# Reading a nanobody interface with the HopJ effector

Target, the bacterial HopJ type III effector protein: MTQELLKQLQSGTAKFADVIAFIDARYHHTPTAFSNGQQHNAATENQGSAKVFSFAQLNNLDRSQTLSLFAEHYAAVLATPEATDHQNIRQFMQHGWDGIRIKFEGSALTAK

Starting nanobody: QWQLVESGGGLVQAGGSLRLSCTASGFTFEEYNMGWYRQTAGNEREWVALIYAGGTIAYADSVKGRFTISRDNAKNTVYLQMNSLKPEDTAVYYCTAHELIEDDNPEDRYWGQGTPVTVSS

In silico complex, binder last:
């Protein structure tokens, strides 16, 4: 299931909406605050990133696999290295899992 | 051009109820996360409730059990049913929308004009 999603992302046939639909079909989301390098995220913002990071952590994905879950938004970041948008992607590219500072204990996602 | 129009605000006695509505146009409503914030004079906007495109719902602790958010995708409308109202619920209530993206910027969210709610004792 997860490996098929990763293949579709690598081939370019899956979009970010497909990633979120995949996660939402399998998990209940609880809005959760988190830090990622220099980016600090309240529970009321950036919850697409919260879902991706929580899902990736629960499934033991490495930095590269986790970045691929951002789909076209990761591609946009790669195309614009001097830009400052998409900070959760850019911070995770730089710091990886070491930059994630908040426990997802009780977590942004709980299995259905 | 997008639009968010709130309605249903007004004056109500403590313990009473109000139902707020927010009708959207100019975007694909079912693909957007919808929410309610409120603001008192001199303070930042405070989150009240969110309903995500996938149906997940979250509430601020101060309103859990008293407020219910819902959406009707056929009518492009999000609702906030407010029960057991308290004077501290007095605020201007704003409807918000943000698309399904990894990082939404609050400055880029769509915001309604607000509907005032006053709860008297």
């Amino acid at each position: 299931m997860t490996q098929e999603l990763l293949k579709q992302l690598q081939s370019g046939t899956a979009k970010f909406a497909d990633v979120i639909a995949f996660i939402d079909a399998r998990y209940h989301h609880t809005p959760t605050a988190f830090s990622n390098g220099q980016q600090h995220n309240a529970a009321t913002e950036n919850q697409g990133s919260a879902k991706v990071f929580s899902f990736a952590q629960l499934n033991n994905l490495d930095r590269s696999q986790t970045l691929s879950l951002f789909a076209e938004h990761y591609a946009a970041v790669l195309a614009t290295p001097e830009a400052t948008d998409h900070q959760n992607i850019r911070q995770f590219m730089q710091h990886g899992w070491d930059g994630i500072r908040i426990k997802f204990e009780g977590s942004a996602l709980t299995a259905k | 051009q997008w639009q968010l129009v709130e309605s249903g605000g007004g004056l109500v006695q403590a313990g009473g109820s109000l139902r707020l509505s927010c009708t959207a146009s100019g975007f694909t409503f079912e693909e957007y996360n919808m929410g309610w914030y409120r603001q008192t004079a001199g303070n930042e906007r405070e989150w009240v409730a969110l309903i995500y495109a996938g149906g997940t719902i979250a509430y601020a602790d101060s309103v859990k059990g008293r407020f219910t958010i819902s959406r009707d995708n056929a009518k492009n409308t999000v609702y906030l049913q407010m029960n057991s109202l308290k004077p501290e619920d007095t605020a201007v209530y704003y409807c918000t929308a943000h698309e399904l993206i990894e990082d939404d910027n609050p400055e880029d969210r769509y915001w309604g004009q607000g509907t005032p709610v006053t709860v008297s004792s």

The target site combines helix residues, including Phe16, Ala17, Ile20, Asp24, Lys51, Phe70 and His73, with His29 on a strand and loop residues Pro31, Ala43 through Asn46, Asp85 and His86. Numbering runs sequentially along each chain, without an antibody scheme.

All structures and binding effects here are computed rather than measured. Each mutant is made from the working design, the best nanobody so far, and compared with it. The starting nanobody has no reliably modelled position on the target.

## 1. What happens with Thr56 to Asn in CDR2 and Asp103 to Tyr in CDR3?

Prediction: The mutant ranks worse. An amide replaces a hydroxyl and a ring replaces an acid, but neither design docks reliably, so contacts cannot explain the result.

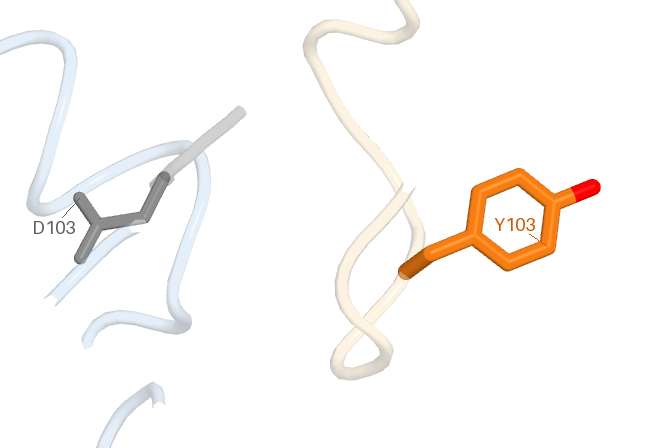
Asp103 to Tyr, with the old binder overlaid on the new pose, the old side chain gray and the new orange; target residues, elsewhere blue, are too distant to draw. Only one of the repeated predictions is pictured each time, with dashes for its possible hydrogen bonds; the text counts only contacts that most of the models share.

## 2. How does Glu102 to Thr in CDR3 fare?

Prediction: Computed binding goes down. The side chain loses reach and charge, and without a dependable pose it is unclear which matters.

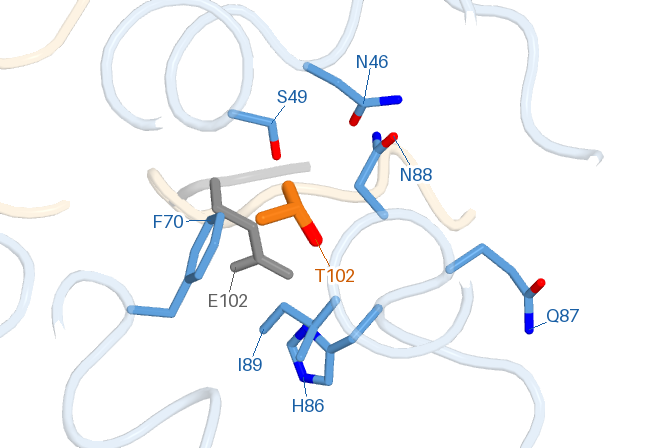
Glu102 to Thr, near target Asn46, Ser49, Phe70 and His86.

## 3. What about Glu102 to Tyr with Asp103 to Val?

Prediction: This pair ranks worse. Two CDR3 acids give way to more hydrophobic residues, and the placement stays uncertain.

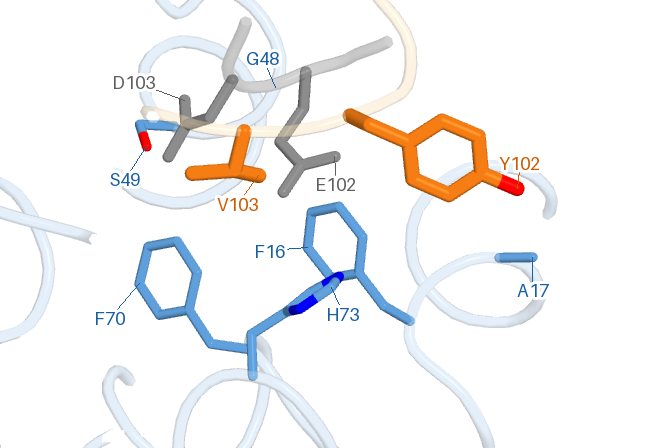
Glu102 to Tyr and Asp103 to Val, overlaid on the new pose near target Phe16, Phe70 and His73.

## 4. And Glu102 to Trp with Asp103 to Val?

Prediction: Predicted binding is reduced again. The larger ring also yields no trustworthy pose, and the starting sequence remains the working design.

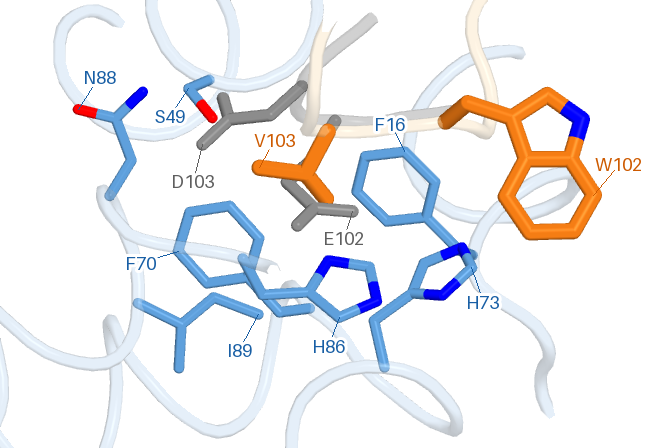
Glu102 to Trp and Asp103 to Val, near target Phe16, Phe70 and His86.

## 5. What does Thr56 to Ser do?

Prediction: It ranks better, and Ser56 enters the working design. A credible pose appears, with this CDR2 serine resting against target His29 and hydrogen bonding to it. Serine keeps the hydroxyl while shedding a methyl group, which may ease the fit against the strand.

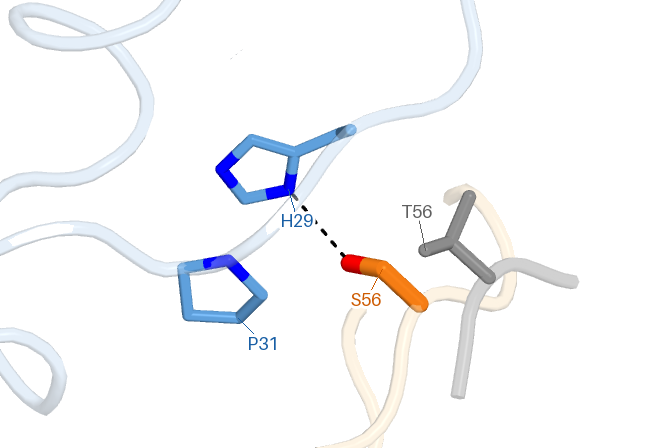
Thr56 to Ser, beside target His29 and Pro31.

## 6. How does Tyr52 to Phe in CDR2 compare?

Prediction: Predicted binding is essentially unchanged, so Tyr52 stays. Both rings lie against target Pro31 and Gln47. The hydrogen bond to the target's Ala43 backbone disappears, as does one from binder Arg109 to the target's Thr44 backbone, suggesting that the ring matters more than its hydroxyl.

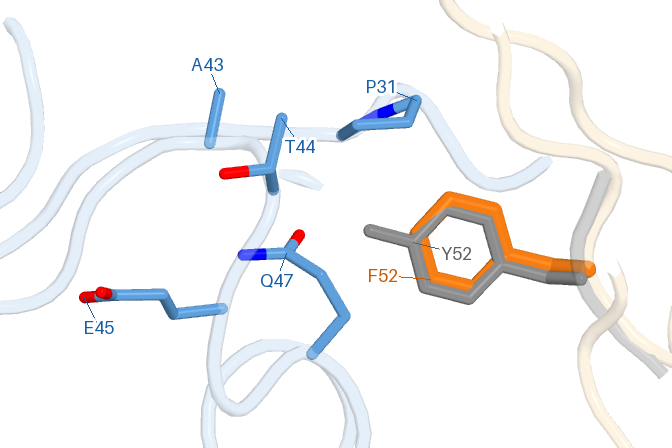
Tyr52 to Phe, with target Pro31, Ala43 and Gln47.

## 7. What follows from Asp104 to His in CDR3?

Prediction: Computed binding goes down. Histidine keeps the main-chain hydrogen bond to target Asn46 and leans on Glu45, but loses aspartate's bond to the Asn46 backbone. Binder Arg109 also releases target Thr44. In this pose, the new packing apparently fails to repay the lost bonds.

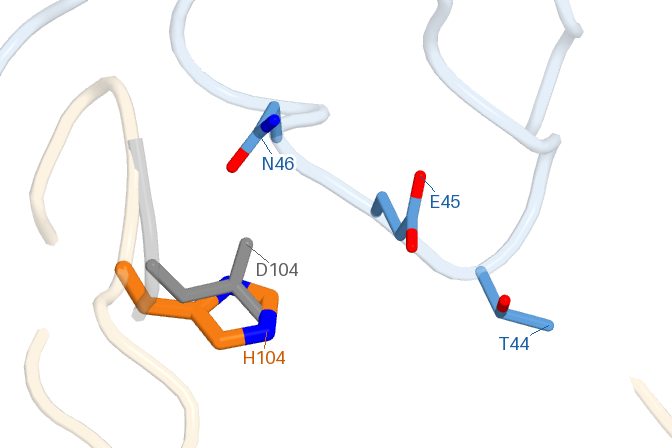
Asp104 to His, beside target Thr44, Glu45 and Asn46.

## 8. What if Gly54 to Thr in CDR2 accompanies Glu102 to Tyr?

Prediction: The mutant ranks far worse and no longer docks reliably. In the working design, Glu102 nestles among target Phe16, Phe70, His73, His86 and Ile89, hydrogen bonding with Ser49 and His86, while Gly54 grazes target Asp24. Added bulk at either position could disrupt this arrangement.

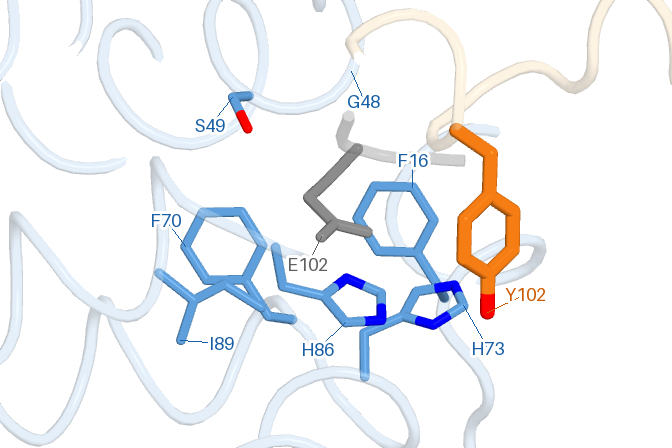
Glu102 to Tyr, overlaid on the earlier pose among target Phe16, Ser49, Phe70 and His86.

## 9. How do Ala53 to Val in CDR2 and Glu99 to Asp in CDR3 fare?

Prediction: Predicted binding is greatly improved, and both mutations carry forward. The backbone of Val53 hydrogen bonds to target Lys51, whereas alanine has no lasting contact. Neither acid at 99 steadily touches the target.

The pose also shifts: binder Ile101 settles against target Phe16 and Phe70, while binder Glu102 leaves Phe16 and Ser49. A hydrocarbon plausibly suits these aromatic rings better than an acid does, though neither mutation can be credited alone.

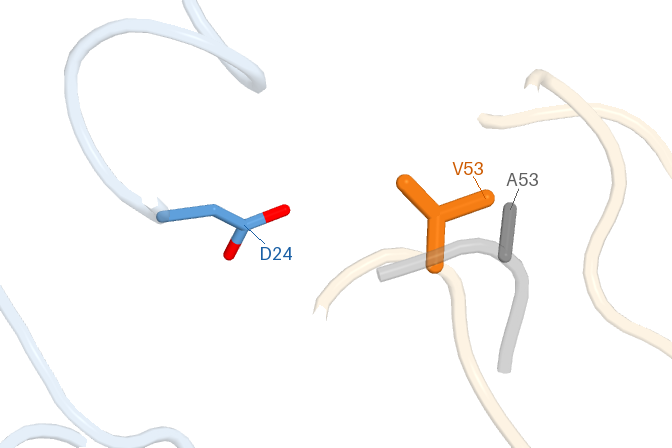
Ala53 to Val, near target Asp24.

## 10. What comes of His98 to Arg with Asp104 to His?

Prediction: Computed binding goes up, and both CDR3 mutations join the working design. Unlike His98, the long Arg98 reaches the target, hydrogen bonding to the Thr44 backbone. His104 trades aspartate's glancing contacts for packing against target His86. Binder Asp103 gains a backbone bond with His86, while Tyr52 loses its bond to target Ala43.

Asp104 to His alone ranks worse in mutant 7. The shifted pose may accommodate it, or Arg98 may outweigh its cost.

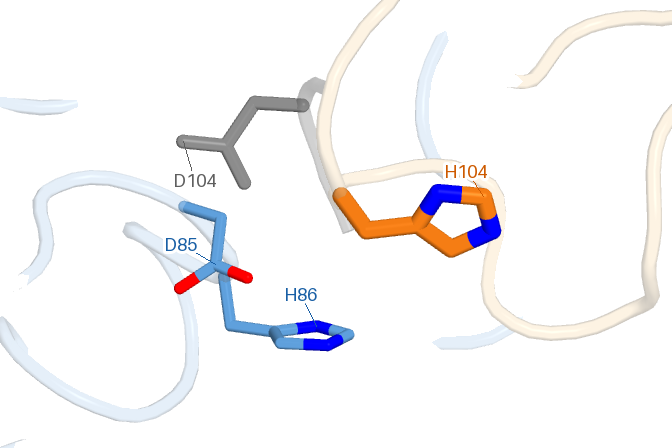
Asp104 to His, overlaid on the new pose beside target Asp85 and His86.

## 11. What about Leu100 to Glu with Glu102 to Gln in CDR3?

Prediction: Computed binding goes down sharply. Leu100 covers target Phe16, Ala17 and Ile20, whereas glutamate instead bonds to Gly48 and forms a salt bridge with Lys51. Gln102 loses the hydrogen bond to target Asn46, and binder Asp103 loses its bonds to His86. The new polar contacts seem a poor exchange for these bonds and the hydrophobic cover.

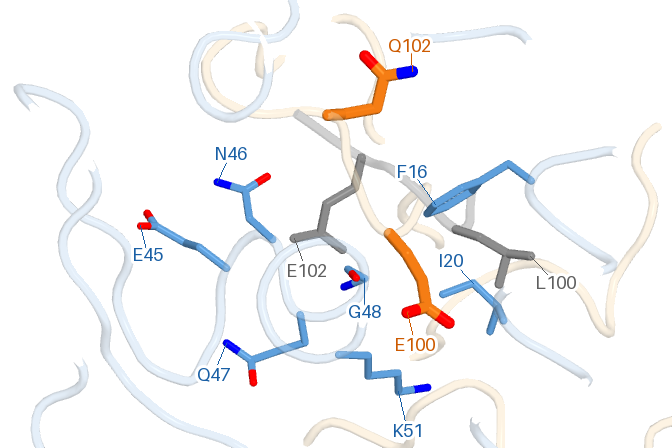
Leu100 to Glu and Glu102 to Gln, with target Phe16, Ile20, Asn46 and Lys51.

## 12. Where do Ser56 to Thr and Ile101 to Asn lead?

Prediction: Together they rank far worse. Thr56 still touches and bonds to target His29. In CDR3, Ile101 fits among target Phe16, Phe70, His73 and His86, while asparagine bonds to His86 but loses Phe70. Burying an amide in this aromatic pocket is probably costly, although threonine also ranks below serine earlier.

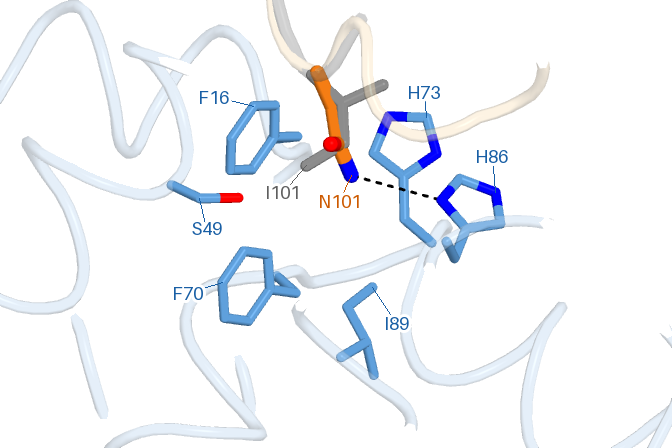
Ile101 to Asn, among target Phe16, Phe70, His73 and His86.

## 13. What happens with Val53 to Pro and Ile101 to Ser?

Prediction: Predicted binding is greatly reduced. Pro53 loses the backbone bond to target Lys51, and little Ser101 keeps only His73 of the target pocket. Binder Arg98, Leu100 and Asp103 each lose a contact too. A constrained CDR2 and an underfilled pocket may both contribute.

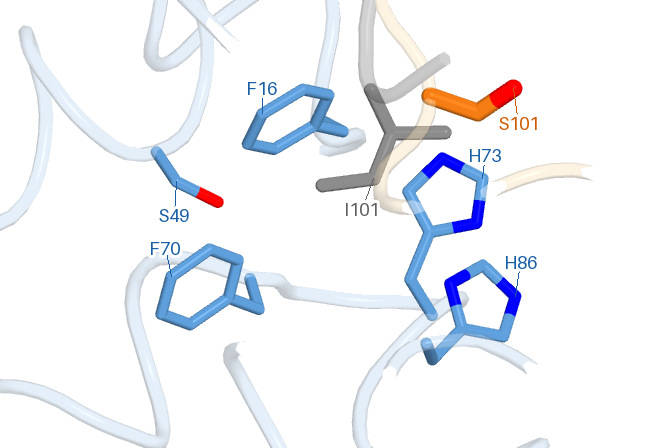
Ile101 to Ser, with target Phe16, Phe70 and His73.

## 14. How does Glu102 to Asn with Asp103 to Ser compare?

Prediction: It ranks far worse. Glu102 bonds to the target's Asn46 backbone, and Asp103 holds target His86 through packing and hydrogen bonds. Their shorter, neutral replacements only brush Asn46, and binder His104 moves from His86 to target Gln39 and Glu45. Lost reach or charge may loosen the hold on both loops.

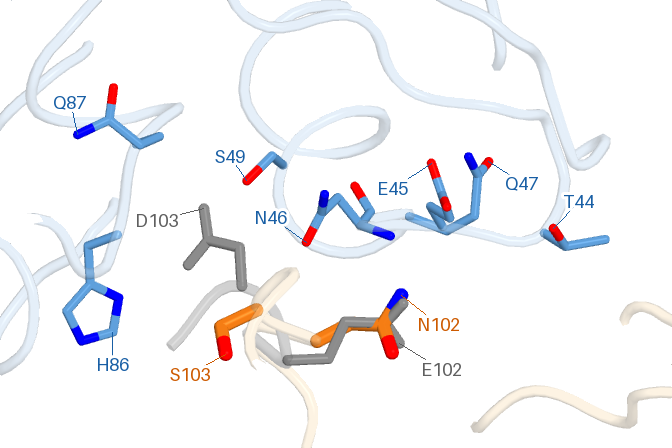
Glu102 to Asn and Asp103 to Ser, near target Asn46 and His86.

## 15. What do Ala58 to Leu in CDR2 and Asp103 to Tyr do?

Prediction: Predicted binding is about unchanged, and neither is kept. Leu58 extends alanine's contact with target Pro31 to Ala43 and Thr44. Tyr103 still touches and bonds to target His86 and adds Asp85, but gives up Asn46 and the backbone pairing. Both may be neutral, or their effects may cancel.

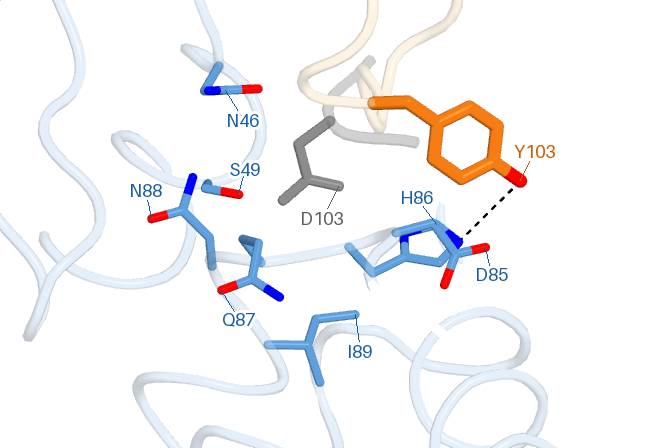
Asp103 to Tyr, near target Asn46, Asp85 and His86.

## 16. What about Gly54 to Met with Leu100 to Gly?

Prediction: Computed binding goes down steeply, and the pose becomes unreliable. Glycine cannot replace leucine's cover of target Phe16, Ala17 and Ile20, while methionine adds bulk near target Asp24. Either could be responsible.

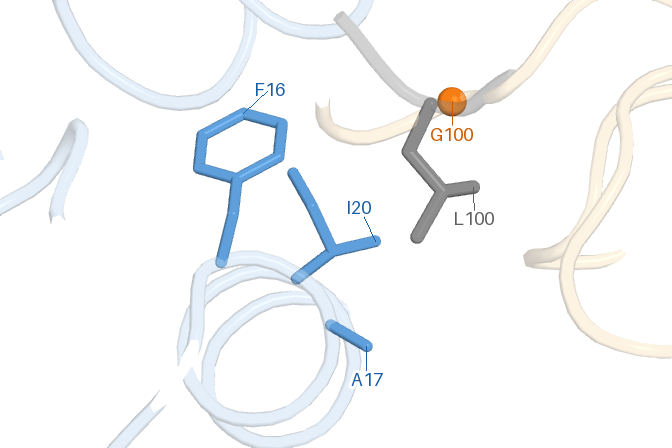
Leu100 to Gly, overlaid on the earlier pose beside target Phe16, Ala17 and Ile20.

## 17. What does Gly54 to Phe do alone?

Prediction: The mutant ranks far worse, with no dependable pose. Glycine only skims target Asp24, yet every mutant replacing it fares badly. There may be no room for a side chain against this helix, or CDR2 may need glycine's backbone freedom.

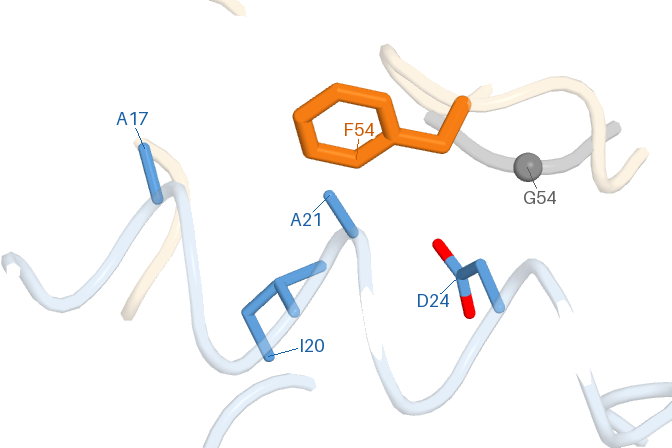
Gly54 to Phe, near target Ala17, Ile20, Ala21 and Asp24.

## 18. How does Arg98 to Tyr fare?

Prediction: Predicted binding is reduced. Tyrosine loses the bond to the target's Thr44 backbone and finds no steady partner, although binder Tyr52 and Asp103 gain hydrogen bonds. Arginine's long, flexible donor probably suits this gap better than a rigid ring.

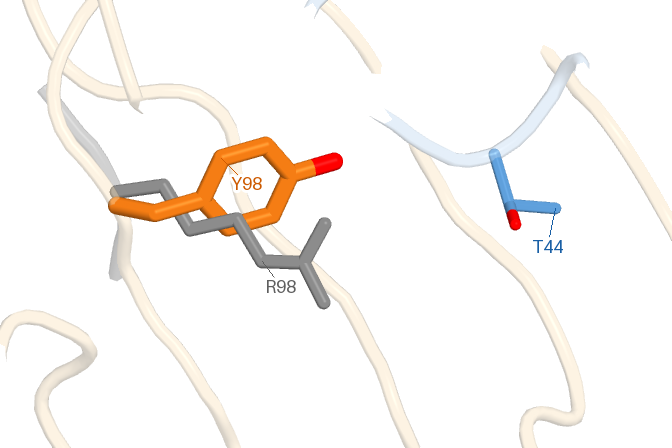
Arg98 to Tyr, beside target Thr44.

## 19. What follows from Ser56 to Tyr?

Prediction: It ranks far worse. Tyrosine lies against target Pro31 and abandons His29. Hydrogen bonds from binder Val53 to target Lys51 and from binder Asp103 to target His86 also vanish, suggesting that the bulky ring disturbs the wider interface.

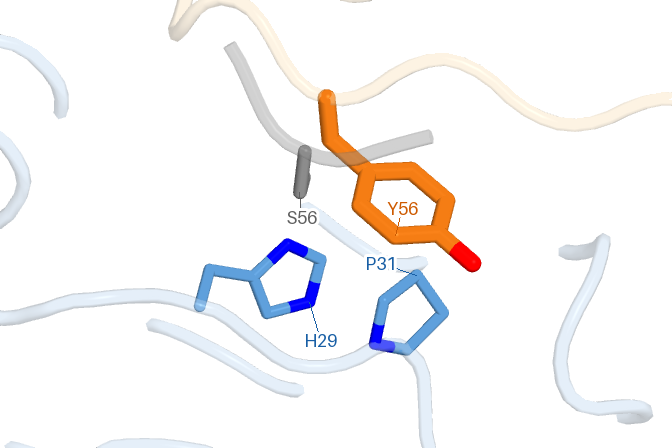
Ser56 to Tyr, beside target His29 and Pro31.

## What the predictions favor

Mutant 10 is the best design overall and ranks far better than the start, with a confidently modelled interface. It carries Ala53 to Val, Thr56 to Ser, His98 to Arg, Glu99 to Asp and Asp104 to His.

Final nanobody: QWQLVESGGGLVQAGGSLRLSCTASGFTFEEYNMGWYRQTAGNEREWVALIYVGGSIAYADSVKGRFTISRDNAKNTVYLQMNSLKPEDTAVYYCTARDLIEDHNPEDRYWGQGTPVTVSS

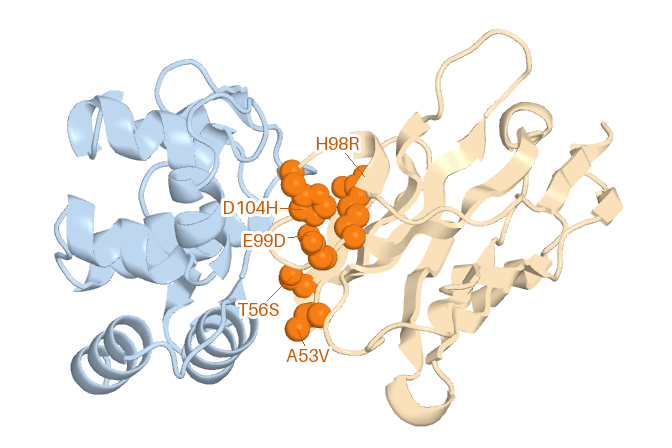
The final complex, with the target pale blue, the binder pale orange and side chains that differ from the start as orange spheres.

In CDR3, the predictions favor a hydrophobic center: Leu100 over target Phe16, Ala17 and Ile20, and Ile101 in the neighboring aromatic pocket. Polar residues surround it, with Arg98 reaching target Thr44, Glu102 holding target Asn46, and Asp103 and His104 meeting target His86. Much of this evidence comes from paired mutations, so individual shares remain uncertain.

In CDR2, they favor glycine at 54, a small hydroxyl at 56 against target His29, and a ring at 52 against target Pro31 and Gln47. Val53, favored together with Asp99, bonds through its backbone to target Lys51. Binder Leu50 and framework Trp47 rest on target Thr44.

The modelled results argue against bulk at 54 or 56, polar or tiny residues at 100 and 101, and shortening and neutralizing 102 and 103 together, even when such changes bring new hydrogen bonds.